# Binding the strand face of a PepSY-like domain

A face built from β-strands poses an awkward chemical problem. Nonpolar patches lie among charged side chains and exposed backbone groups, so a binder must cover the greasy parts without stranding a polar group away from water. The target here was a beta-lactamase-inhibitor-like PepSY-like domain-containing protein from Bacteroidota, and the binder was a 64-residue miniprotein.

Target sequence: MKKIFLAAAFLTATVISSFANPIEKADPKAEAVFNKQFAAAQGAIWSKTEEGLLKVNFVWGGHSTVVYFNDKAEIIGSVRNMFYDQLPLTIIRSVESKYQSPVVIEVREISNEEGTKYALVLEEKTKRYNVRLNSLGEILSSEKVKK

Starting binder sequence: QLFAKSNNREEKRRVRRLFRARRAARRAARRAAGEEDDDDEAGEEMTPDDLILDWKLEDVDDDQ

This is the structural model for those sequences.
């Protein structure tokens, strides 16, 4: 494969990129559900997971958000990035009770029909951990992450 | 309630199989690239897609 198309032409590339990517023609039923549930969402980009689940990435209320749909265009789950200080106090308390002076790298809120859970990436003494908590602040797992 | 109830046991089992296959494929790819050091059980970073698929499934004993 030759490649190099480098579009050096700062340009032309941009013109061509106006074609649909990744899924410009999302299921109309899912788009209608999305627009009804997430008015004022910004920057919606539709795509599919490796497993074929339809999803949409967008910004809503200042949060990077992903929503997932089933085959019937119903919302089955969401993941939302948050700042640490936006977490419920019970979550913050649990983290600070278990980890000594952690540096929080990433905070995600995961929701589906069973409820809400939290996934944090934090650093303690140069080691990174994936920490999962339920909505009550119970730590469900804490796994060291390879950098 | 915003979220549709999943199509229960069959869908949950399918999702769990896909999740396990995805993780196994990633471990194999890391090993092929020489990035995996076998003396570690360090976990991998989770993406939003991983997190939504790794949601607790009530039928966790679906017998692989």
């Amino acid at each position: 494969m030759k490649k190099i198309f480098l579009a050096a032409a700062f340009l032309t590339a941009t013109v061509i990129s106006s074609f649909a990517n990744p899924i410009e023609k999302a299921d109309p039923k899912a788009e209608a559900v999305f627009n009804k549930q997430f008015a004022a969402a910004q920057g919606a980009i539709w795509s599919k997971t490796e497993e074929g689940l339809l999803k949409v990435n967008f910004v809503w209320g200042g949060h990077s958000t992903v929503v997932y749909f089933n085959d019937k265009a119903e919302i089955i789950g969401s993941v939302r990035n948050m700042f640490y200080d936006q977490l419920p106090l019970t979550i913050i308390r649990s983290v600070e009770s278990k980890y000594q002076s952690p540096v929080v790298i990433e905070v995600r809120e995961i929701s589906n029909e069973e409820g809400t859970k939290y996934a944090l990436v934090l650093e303690e003494k140069t080691k990174r951990y994936n920490v999962r908590l339920n909505s009550l602040g119970e730590i469900l797992s804490s796994e060291k992450v390879k950098k | 309630q915003l979220f549709a109830k999943s199509n229960n046991r069959e869908e949950k089992r399918r999702v769990r199989r896909l999740f396990r296959a995805r993780r196994a494929a990633r471990r194999a790819a890391r090993r092929a690239a020489g990035e995996e050091d076998d003396d570690d059980e360090a976990g991998e970073e989770m993406t939003p897609d991983d997190l939504i698929l790794d949601w607790k499934l009530e039928d966790v004993d679906d017998d692989q």

Every structure and effect described here came from a computer model, and none was confirmed by experiment.

The binder met the target through an N-terminal loop, two helices and the acidic loop connecting them. Each variant was made from the current lead, meaning the best design up to that point, and compared with it.

## The nonpolar and charged sides of helix 2

The first edit was L51Y, at a binder leucine that rested on target R108, I110 and A119. The modelled interaction was essentially unchanged. Tyrosine kept these neighbors and also reached target R132, so there seemed to be room for a ring but little reward for it.

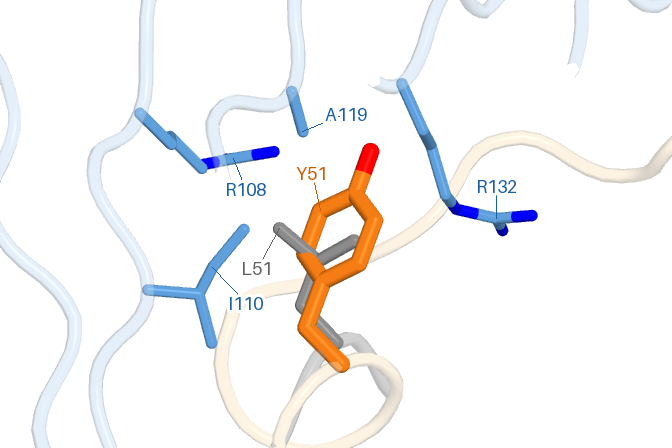
L51Y beside target R108, I110, A119 and R132, with the old side chain gray, the new one orange and target residues blue. Dashes in these pictures mark polar contacts in a single prediction; only those that persist from model to model count as bonds in the text.

Binder L53 lay against target E51, and L53M exchanged it for an unbranched side chain of similar size. This variant came out level in the prediction. Methionine touched the same glutamate, apparently doing the same job.

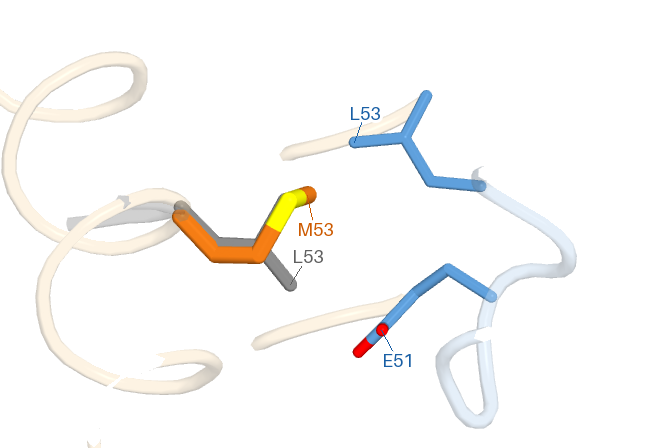
L53M with target E51 and L53.

K12Y and D54Y were made together. Binder K12 only grazed target E113, while binder D54 formed a salt bridge with target R132. The modelled interaction held steady, and the starting design remained the lead. Y12 stayed at the fringe and Y54 lay against R132, suggesting that the salt bridge was dispensable when a ring took its place.

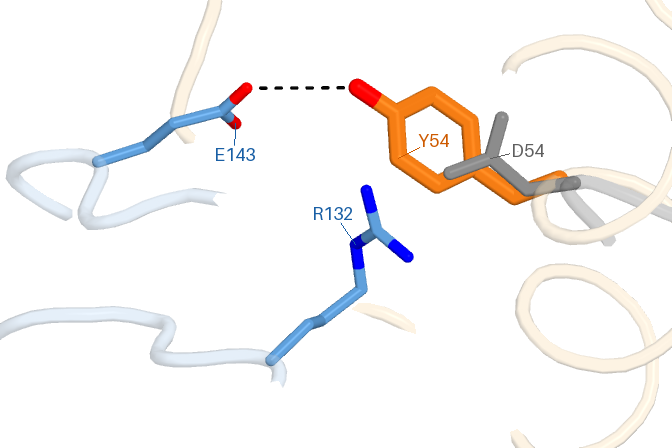
D54Y with target R132 and E143.

## Around the target's acidic E50–E51 loop

F19Y in helix 1 and D40E in the connecting loop changed two binder residues that had no consistent contact with the target. The pair came out ahead in the prediction and became the current lead. Y19 now leaned on target E51, and the longer E40 brushed target K146. Either could have helped, since neither was tested alone. A backbone hydrogen bond between binder G43 and target K146 disappeared, as it had in all the earlier variants.

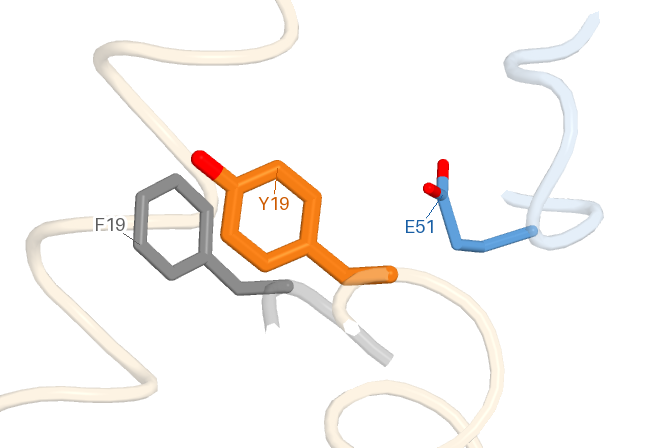
F19Y with target E51.

The next variant combined L18R with D49E. Binder L18 touched target E51. Binder D49, in helix 2, sat against target T49, K55 and Y68, forming a salt bridge with K55 and hydrogen bonding to Y68 through both side chain and backbone. The modelled interaction got weaker. R18 still touched E51 but formed no salt bridge. E49 kept its polar bonds yet fitted less closely against K55, and neighboring binder P48 lost its backbone hydrogen bond to Y68. The extra methylene may have displaced the start of the helix, although L18R could share the blame.

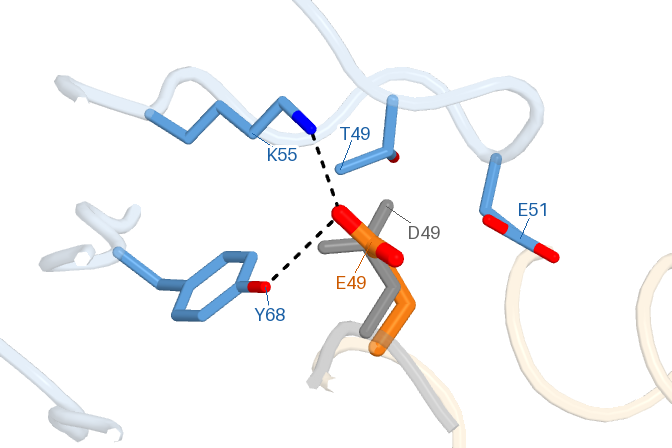
D49E with target T49, E51, K55 and Y68.

R22N replaced a binder arginine that rested on target E50 and formed salt bridges with both E50 and E51. The prediction showed no real difference. Asparagine still touched E50 and hydrogen bonded to E51, so a neutral polar group appeared sufficient, perhaps because water competes well for such ion pairs.

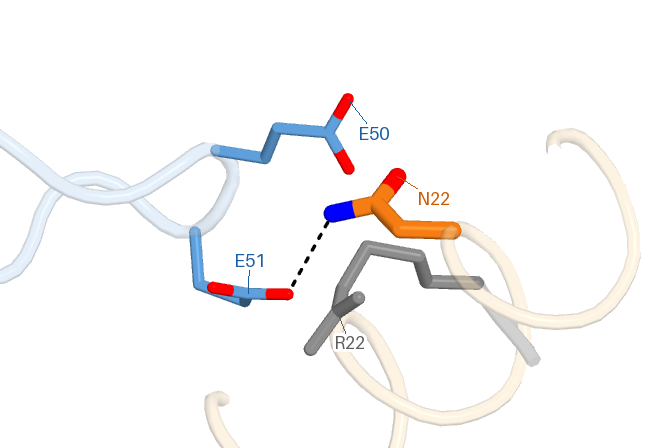
R22N with target E50 and E51.

## Aromatic rings beside the target's N112 loop

Binder F3 nestled against target I75, G77, S111, N112 and E113, and F3Y added a hydroxyl to it. The variant finished even with the lead in the prediction. Tyrosine kept those contacts, added target I76 and S78, and hydrogen bonded to S78. That bond may only have repaid the cost of taking the hydroxyl out of water.

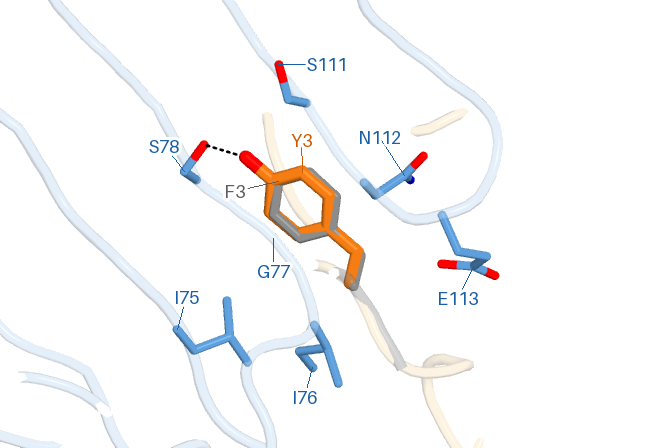
F3Y with target I75 through S78 and S111 through E113.

W55N removed a binder tryptophan that covered target N112 and E114 through K117 and hydrogen bonded to E114. The modelled interaction stayed about the same. Asparagine made no lasting contact, while binder K56 found a salt bridge with target E143. This may have compensated, or the tryptophan may have contributed less than its broad footprint implied.

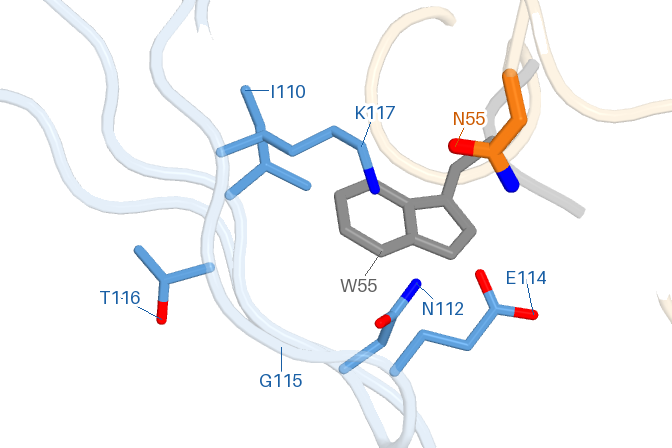
W55N with target I110, N112 and E114 through K117.

## The target's K55–Y68 patch and the binder's loops

D49F put a nonpolar ring in place of the binder aspartate that bonded to target K55 and Y68. It came out behind in the prediction, and the model could not place the binder reliably, leaving no new contacts to interpret. Phenylalanine can neither pair with the lysine's charge nor accept the tyrosine's hydrogen bond, which probably accounted for the loss.

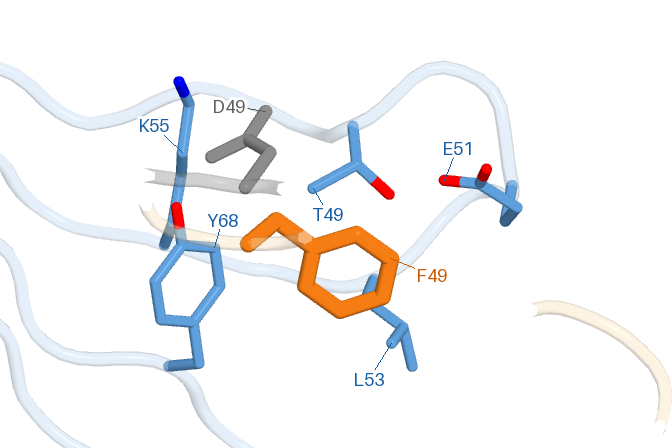
D49F with target T49, E51, L53, K55 and Y68.

R22A was paired with A42F. Binder R22 held its salt bridges to target E50 and E51, and binder A42 touched target K146. The modelled interaction weakened, and the binding arrangement became uncertain. Alanine lacks the polar group that both arginine and asparagine offered at position 22, but a bulky ring in the connecting loop was an equally possible cause.

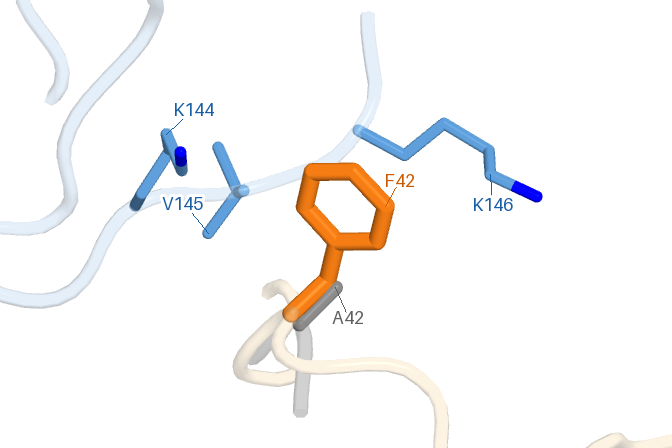
A42F with target K144, V145 and K146.

F3L and L18Y altered the binder ring lying between target I75 and the N112 loop, and the binder leucine touching target E51. This variant fell behind in the prediction, with no trustworthy placement on the target. Position 3 may need the flat ring shared by phenylalanine and tyrosine. Alternatively, position 18 may dislike larger residues, as the L18R variant also lost ground.

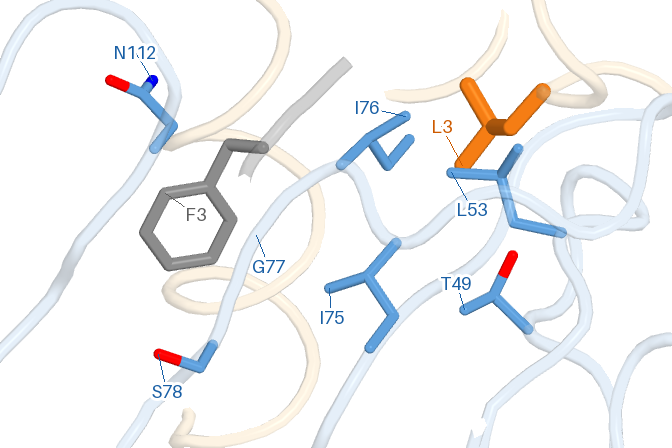
F3L with target T49, L53, I75 through S78 and N112, the variant overlaid on the earlier design's pose.

R22N returned alongside D49S, changing the binder's salt bridge partners for target E50 and E51 and for target K55. The modelled interaction got much weaker, and the model settled on no dependable complex. Because R22N alone had been harmless, suspicion fell on serine, which is short and uncharged. Losing both sets of salt bridges at once may have deepened the effect.

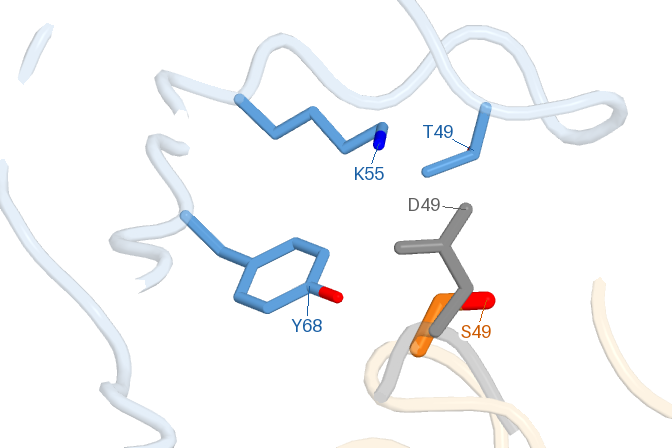
D49S with target T49, K55 and Y68.

## Helix 2 across the central strands

I52F enlarged a binder residue lying over target Y68, G77, S78 and V79. It came out far ahead in the prediction and became the current lead. The ring contacted Y68, I76 and G77, giving up S78 and V79. Glycine has no side chain, so G77 plausibly left a shallow floor that a flat ring covered better than a branched isoleucine. Nearby, binder W55 reached target S111 and binder K56 formed a salt bridge with target E113, while binder R22 lost its bridge to target E50.

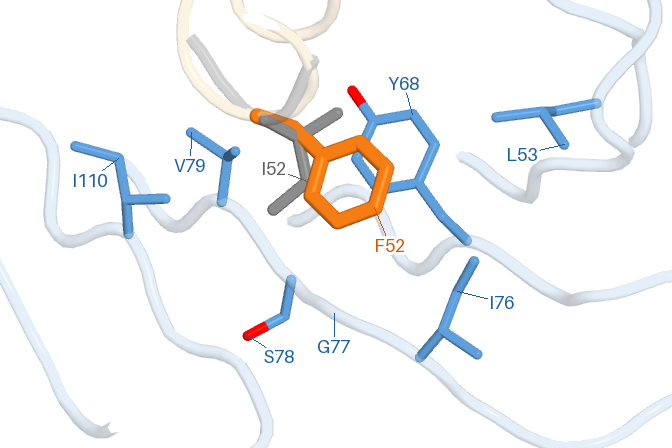
I52F with target L53, Y68, I76 through V79 and I110.

A42E and F52I came next. Binder A42 by then only skimmed target K144, and binder F52 covered target Y68, I76 and G77. The modelled interaction became weaker. E42 touched target K146 without a salt bridge, isoleucine resumed its former contacts, and the recent gains at binder W55 and K56 vanished. Losing the ring was the likely cause, given the effect of I52F alone.

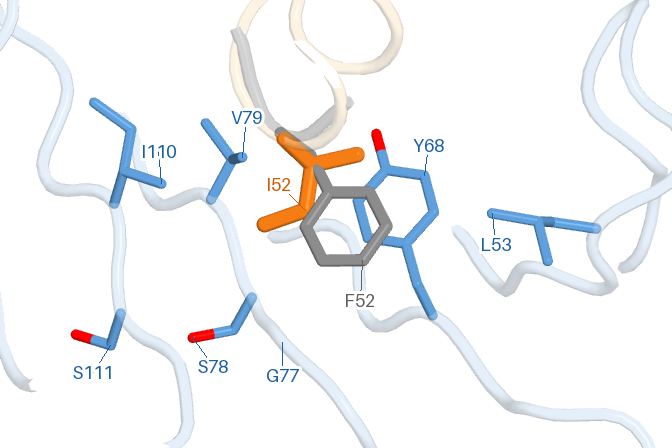
F52I with target L53, Y68, G77, S78, V79, I110 and S111.

A4M was combined with D49Y. Binder A4 touched target E74 and shared a backbone hydrogen bond with target I75, while binder D49 still bonded to target K55 and Y68. The variant came out far behind in the prediction. M4 preserved the alanine's contacts. Y49 hydrogen bonded to target T49 and E51 but lost the salt bridge and the side-chain bond to Y68, and binder V15 and Y19 left the target surface. Although not isolated, D49Y was the likelier culprit: new hydrogen bonds apparently could not replace a compact carboxylate.

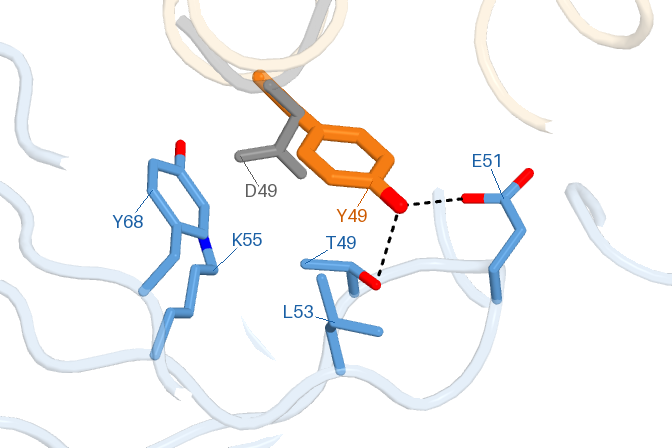
D49Y with target T49, E51, L53, K55 and Y68.

K56W replaced the binder lysine that formed a salt bridge with target E113. The modelled interaction got stronger, and this variant became the current lead. Tryptophan settled against target L53 and I76, probably extending the nonpolar cover begun by binder F52, which seemed worth more than the ion pair. Binder E11 also gained contacts with target N70 and D71, including a hydrogen bond to the D71 backbone, despite the nearby like charge.

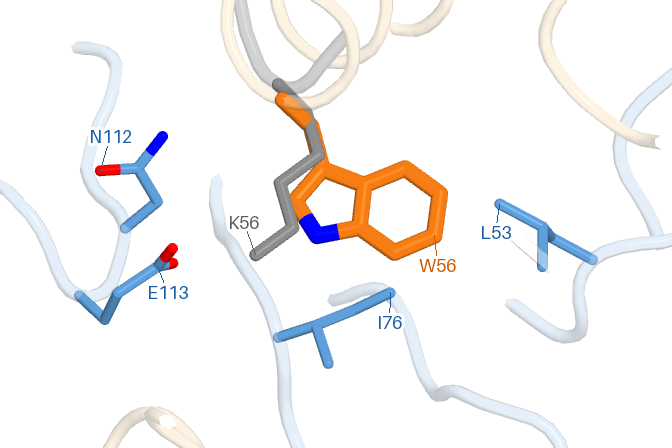
K56W with target L53, I76, N112 and E113.

W55F trimmed the binder ring that spanned target I110 through N112 and E114 through K117 and hydrogen bonded to E114. The modelled interaction scarcely moved, so tryptophan was retained. Phenylalanine lost the hydrogen bond and the S111 contact but kept the rest. As with W55N, the position appeared forgiving.

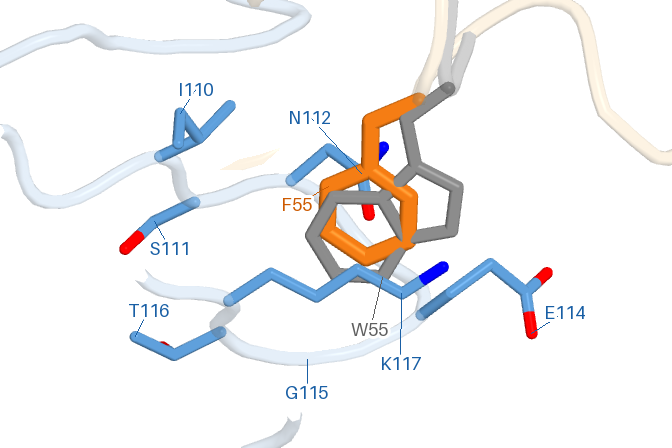
W55F with target I110, S111, N112 and E114 through K117.

## The whole interface

The best design was the K56W variant, which also carried F19Y, D40E and I52F. It came out far ahead of the starting binder in the prediction, with a confidently modelled interface.

Final binder sequence: QLFAKSNNREEKRRVRRLYRARRAARRAARRAAGEEDDDEEAGEEMTPDDLFLDWWLEDVDDDQ

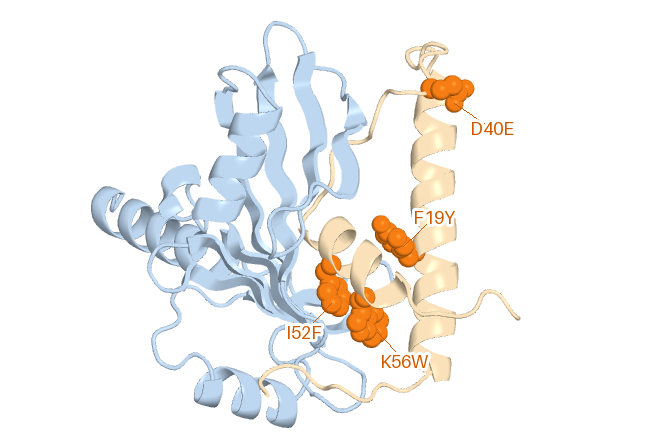
The final complex, with the target pale blue, the binder pale orange and side chains that differ from the start as orange spheres.

The predictions favored a short acid beside a patch of aromatic rings, all presented by helix 2. Binder position 49 did best as aspartate, pairing with target K55 and Y68, and every variant that replaced it fell behind. Position 52 favored phenylalanine over target Y68, I76 and G77, and position 56 favored tryptophan against target L53 and I76.

The evidence elsewhere in the binder was less direct. It supported keeping a ring at position 3, leucine at 18, a polar side chain at 22, and Y19 and E40 as a pair. Positions 51, 53, 54 and 55 accepted the replacements tried without any predicted gain.

The changes to avoid, by these predictions, were lengthening or neutralizing D49 and returning position 52 to a branched aliphatic residue. Extra hydrogen bonds did not by themselves secure an improvement. The clearest predicted gains came from covering the target's nonpolar strand surface while leaving the aspartate's bonds intact.